Biochemist: The target is an Abi family protein, or possibly one domain of it: MKDINAIKTYLKLSPESKPYLSCKEQIILLKDRGLIIDDEKFALMQLETISYYSLINSYSHFFKQKSNEFFVKGTHFRDLFHCYQNDMRLKNLYFKYLILIEQSLKNNVAAVVAKNFGVNEPKTSGLI

The starting design is a 64-residue minibinder: SVKLEVLLLIKEFLELVIEIYKEFRDKSPSPFYKEKVQKKIDKTKEQLDEVNEMIEEEEEEEEQ

Co-folded model of the target and the binder:
Amino acid sequence: MKDINAIKTYLKLSPESKPYLSCKEQIILLKDRGLIIDDEKFALMQLETISYYSLINSYSHFFKQKSNEFFVKGTHFRDLFHCYQNDMRLKNLYFKYLILIEQSLKNNVAAVVAKNFGVNEPKTSGLI
Amino acid sequence: SVKLEVLLLIKEFLELVIEIYKEFRDKSPSPFYKEKVQKKIDKTKEQLDEVNEMIEEEEEEEEQ
């Protein structure tokens, strides 16, 4: 694991040139930027499982002032994780209801087709 | 009708979205995030009100 001085040297690089921090180094970076990490083992597991991009980059802007790389005082890692959890719950709910609406529409179209062609169709319905 | 079925599904979805946002707001220790979530709740409630109006109009039509 690189120490804080190596991380600070890394921070002098442009944002586009920072792809190679380990999850442990990412924790050091987040703390240096003012994020409170109550449970480092939990944070490490989430970063390894979800990714820095999906968990931190997606939600950091809610907890940073516009011109500042530092988190607003009192921001915890769990706040970012809860944002992720909320979005996952909403995405799953959204997808569920899209499926239900699609099924309702498909069933209604099938009923209209059967009513108009099954009753009044003079020949067999062997075509598609 | 299929329009009423779809509107009822959208209503149910929006009600659940509001409950999820309320839960997350209430559990969050961050006042900055609570305010952000509250704005999303308020916007979703406006959408729900619009859907409820559409449902009422559709139910009146189907009862005639």

How does it sit?

Structural biologist: Its first helix lays L9, F13, L16 and I20 along a helical, largely hydrophobic stretch of the target that includes L90, L93, Y97 and I101. The following loop and second helix reach target F62, F63 and D79. All structures and outcomes here are computed, reflecting a model's assessment of the interface rather than measured binding.

Biochemist: What does V2L do to the binder?

Structural biologist: V2, at the start of the first helix, rests against target L105 and N108. The mutation is predicted to be tolerated. Leucine also reaches target S104, to no evident benefit, so the start remains the working design.

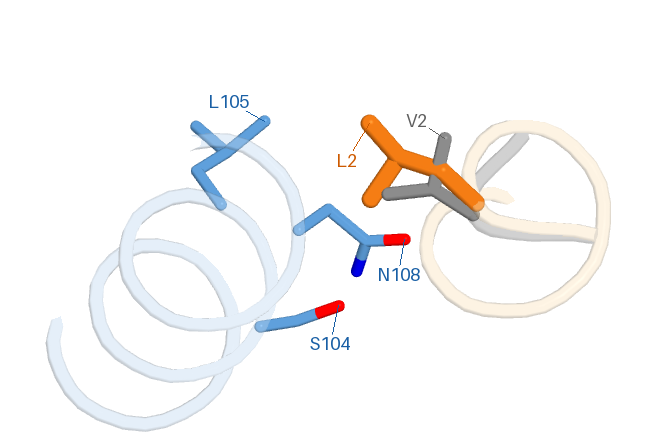
V2L near target S104, L105 and N108, with the old side chain gray, the new one orange and target residues blue. Only one of the repeated predictions is pictured each time, with dashes for its possible hydrogen bonds; the discussion ignores those that don't recur across predictions.

Biochemist: And K36M?

Structural biologist: K36, in the second helix, leans on target F62. Methionine is predicted to be advantageous and enters the working design. It keeps that contact, and an uncharged chain probably suits the aromatic ring better. Elsewhere, binder S30 gains a hydrogen bond to the backbone of F62, and binder Y33 gains one to target N86.

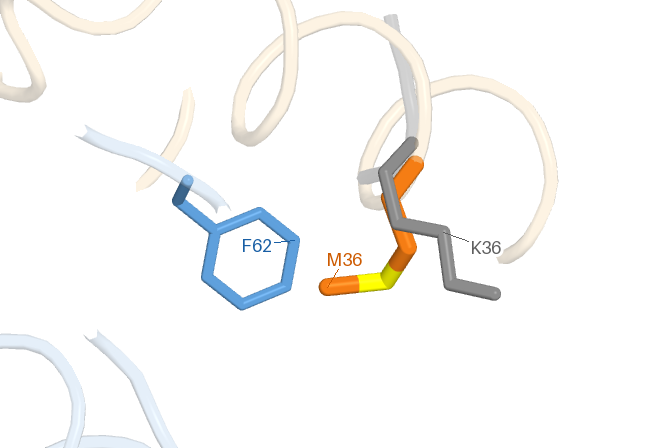
K36M beside target F62, with the old binder laid onto the new pose.

Biochemist: What about I20V?

Structural biologist: I20 touches target L90, and shortening it is predicted to be damaging, so isoleucine stays. Valine still meets L90, but binder F24 loses target R89, and Y33 loses its bond to target N86. The smaller residue may change how its neighbours settle.

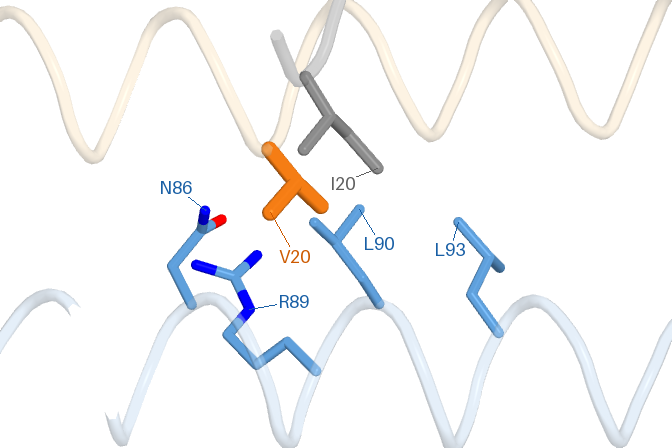
I20V among target N86, R89, L90 and L93.

Biochemist: How does V2S fare?

Structural biologist: Replacing the valine that meets target L105 and N108 is predicted to be neutral. Serine retains only N108, suggesting that the L105 contact matters little. The working design is unchanged.

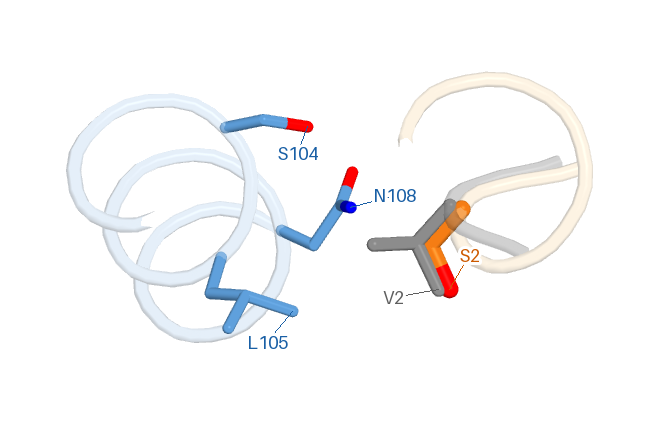
V2S with target S104, L105 and N108.

Biochemist: Suppose the design carries V2T+E5Y+E23Y?

Structural biologist: V2 contacts target L105 and N108, E5 hydrogen-bonds to target S104 and N108, and E23 forms a salt bridge with target R89. The combination is predicted to be severely damaging and is dropped. The binder cannot be placed reliably, so its new contacts are unknown. Losing the glutamates' polar pairings is a plausible cause, though neither is isolated.

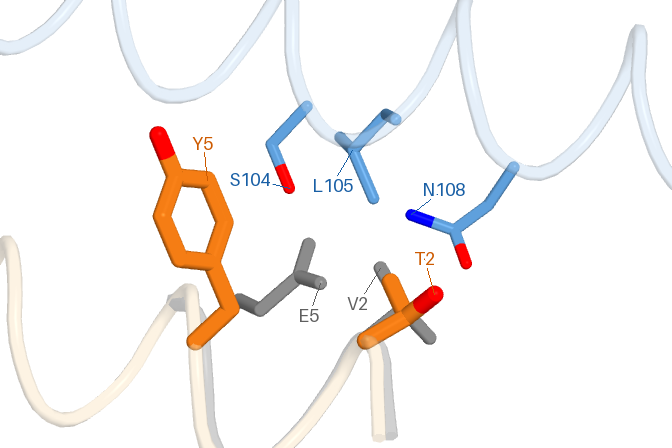
V2T+E5Y near target S104, L105 and N108, with the variant laid onto the earlier design's pose.

Biochemist: And I20N+Y21N+F24N?

Structural biologist: I20 and Y21 lie against target L90, and F24 against target H82, N86 and R89. The set is predicted to be tolerated, but is not adopted. N20 keeps L90 and hydrogen-bonds to R89, N24 bonds to N86, and N21 makes little contact. New polar bonds may offset lost packing, a compensation that valine at position 20 cannot offer.

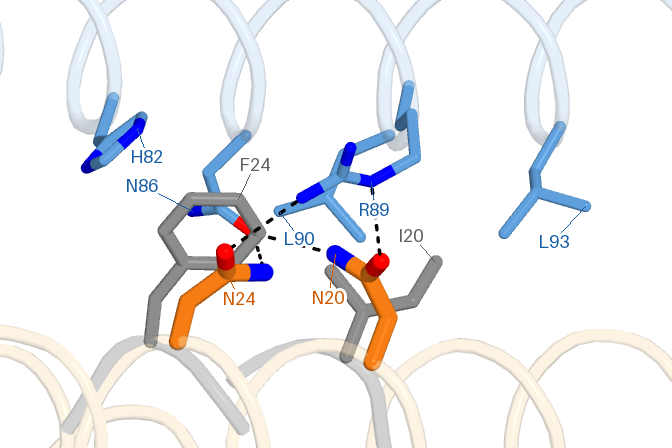
I20N+F24N among target H82, N86, R89, L90 and L93.

Biochemist: What happens with F13Y+Y21N+F32V?

Structural biologist: F13 nestles among target L93, Y94 and Y97, Y21 meets target L90, and F32 meets target F62. Together the mutations are predicted to be advantageous, and all are carried forward. Y13 and V32 keep the same partners, while N21 only grazes L90. These contacts do not explain the gain.

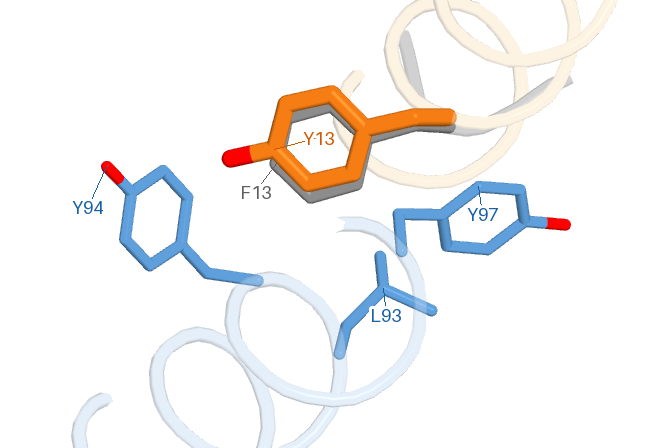
F13Y with target L93, Y94 and Y97.

Biochemist: What does F24Y do in that background?

Structural biologist: F24 now sits against target N86, R89 and L90. Tyrosine is predicted to be advantageous and joins the working design. It contacts target H82, Q85, N86 and R89, hydrogen-bonding to Q85 and R89, while binder K27 also reaches H82. A ring tipped with a hydroxyl seems well suited to this polar patch.

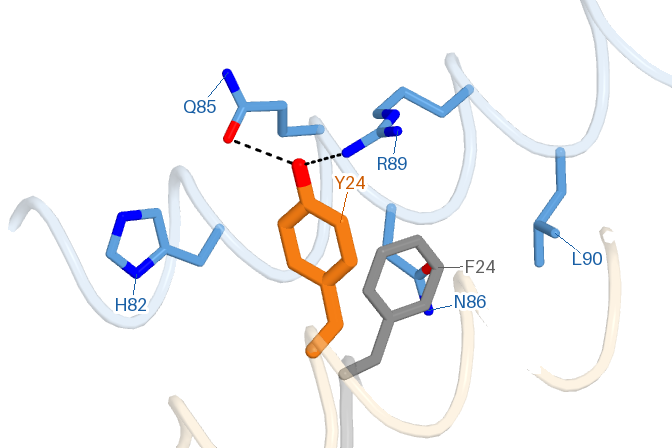
F24Y among target H82, Q85, N86, R89 and L90.

Biochemist: And the reversal V32F?

Structural biologist: V32 touches target F62, and restoring phenylalanine is predicted to be neutral, so valine stays. The F62 contact persists, although Y24 loses its bond to target R89. Size at position 32 appears to matter little.

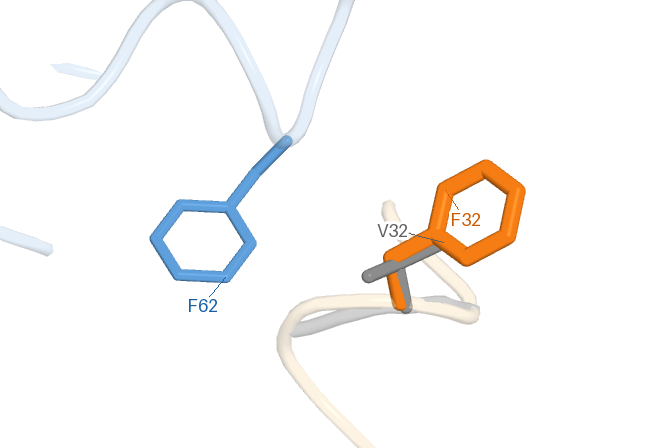
V32F beside target F62.

Biochemist: How about N21Q?

Structural biologist: In the working design, N21 hydrogen-bonds to target N86. Glutamine is predicted to be tolerated. It preserves the bond and extends to target L90, apparently adding too little to matter, and is not kept.

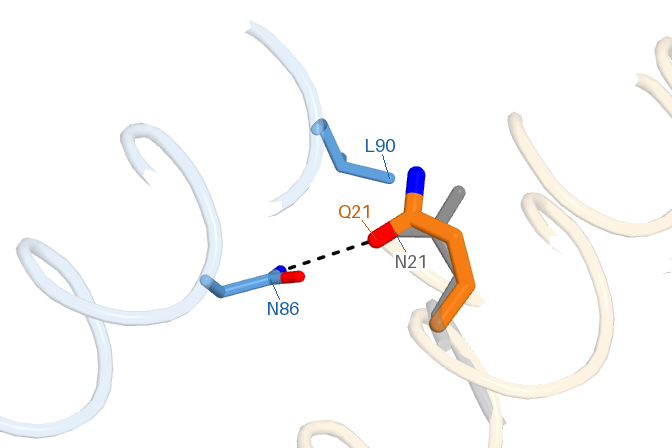
N21Q with target N86 and L90.

Biochemist: What of P29Y, in the loop?

Structural biologist: P29 tucks against target F63 and D79. This mutation is predicted to be strongly damaging, so proline remains. Tyrosine contacts target H76 and D79, binder S30 no longer nestles against F62, and Y24 loses its bonds to target Q85 and R89. Proline's rigid ring may hold the loop in a shape that supports those interactions.

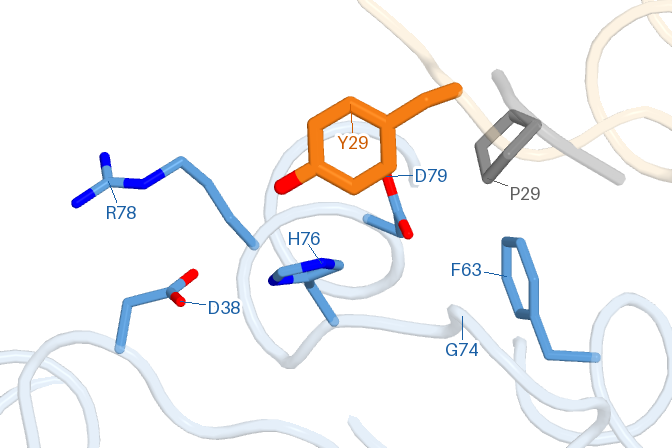
P29Y near target F63, H76, R78 and D79.

Biochemist: And Y24S+P29R+S30A?

Structural biologist: Y24 bonds to target Q85 and R89, P29 meets target F63 and D79, and S30 touches target F62 and F63 while bonding to the F62 backbone. The design is predicted to be damaging and is set aside. S24 retains only target N86, R29 finds no stable partner, and A30 keeps just F63. Any of these losses could contribute.

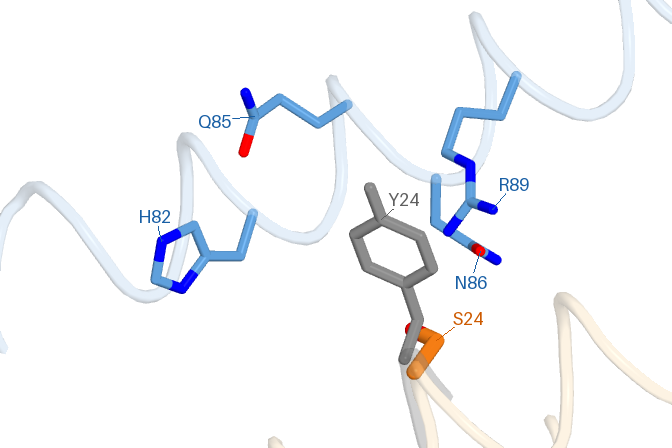
Y24S with target H82, Q85, N86 and R89.

Biochemist: What follows from E12G?

Structural biologist: E12 lies against target Y97 and hydrogen-bonds to it. Glycine is predicted to be tolerated, though the working design keeps glutamate. Contact with Y97 nearly vanishes and Y24 loses its bond to target R89, so neither interaction looks essential.

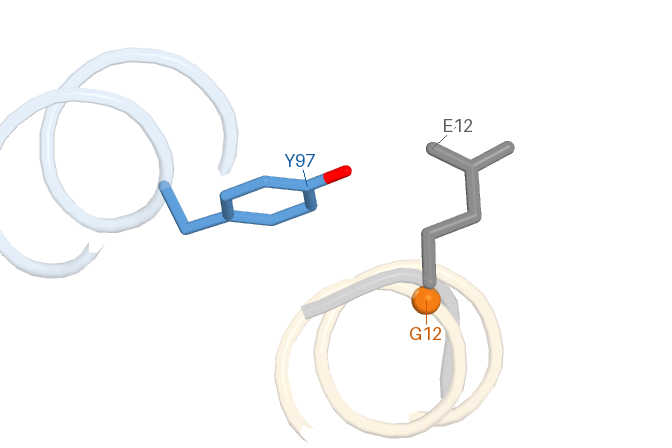
E12G beside target Y97.

Biochemist: And V2L+L9Y+L16G?

Structural biologist: V2 meets target L105 and N108, L9 meets target Y97, L100 and I101, and L16 meets target L93 and Y97. The predicted effect is neutral, and nothing is carried forward. L2 adds target S104, Y9 keeps leucine's partners, and G16 scarcely reaches L93. Binder I20 now touches L93, perhaps compensating.

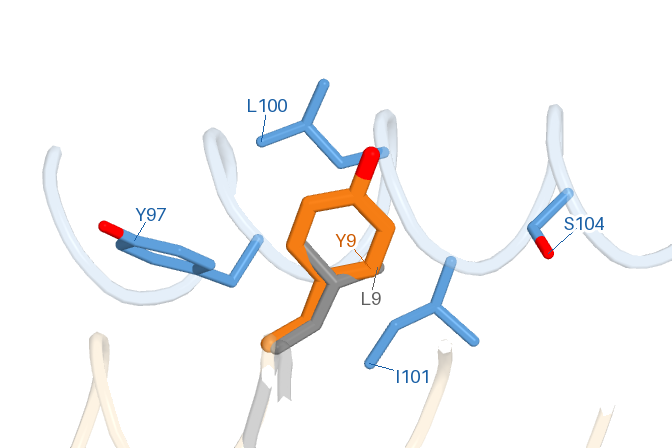
L9Y among target Y97, L100, I101 and S104.

Biochemist: What does S30N do?

Structural biologist: S30 sits against target F62 and F63, bonded to the F62 backbone. Asparagine is predicted to be highly damaging and is rejected. It bonds to target D79 instead, while P29 loses F63 and Y24 loses its hydrogen bonds. Serine's short reach probably fits this spot more precisely.

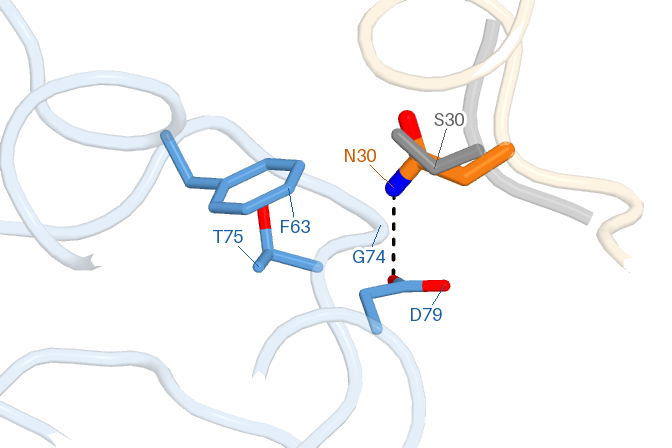
S30N near target F63, G74, T75 and D79, with the old binder laid onto the new pose.

Biochemist: And S28A+S30A+M36I?

Structural biologist: S28 only brushes target F63, S30 makes that backbone bond, and M36 rests on target F62. The combination is predicted to be severely damaging and is discarded. A28 has no lasting contact, A30 touches only F63, and I36 still meets F62. Y24 again loses its hydrogen bonds. Removing the S30 hydroxyl is a likely contributor, but the effects cannot be separated.

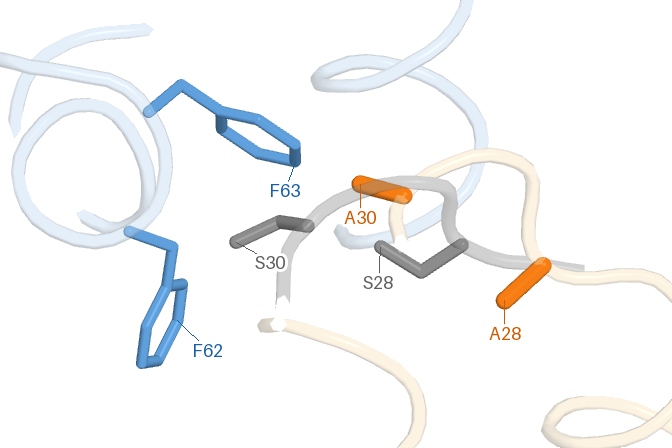
S28A+S30A with target F62 and F63.

Biochemist: Which design comes out best overall?

Structural biologist: The one carrying F13Y+Y21N+F24Y+F32V+K36M, which has a confidently modelled interface and is predicted to bind far better than the start: SVKLEVLLLIKEYLELVIEINKEYRDKSPSPVYKEMVQKKIDKTKEQLDEVNEMIEEEEEEEEQ

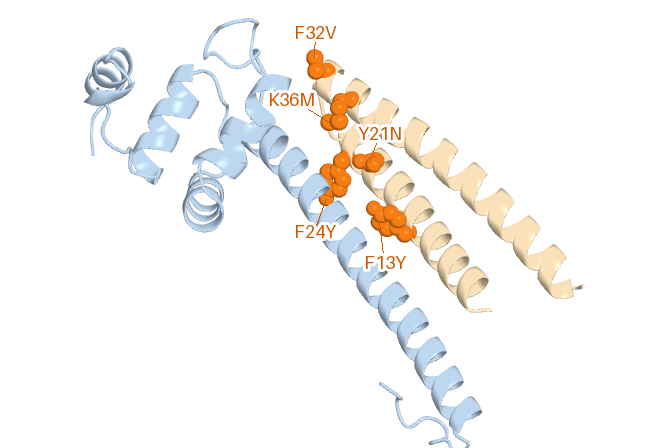
The whole final complex, with the target pale blue, the binder pale orange and side chains that differ from the start as orange spheres.

Biochemist: So what does this target want from a binder?

Structural biologist: The predictions favor a largely hydrophobic helix face along target L90 to I101, tyrosine at binder position 24 for the polar patch around target Q85, and methionine over lysine at 36 against target F62. In the binder's loop, they favor proline at 29 and serine at 30 for its backbone hydrogen bond. Binder positions 2, 12, 21 and 32 allow some variation. They argue against replacing P29 or S30, trimming I20 to valine, or swapping E5 and E23 for tyrosines, although that warning rests on a combined mutation.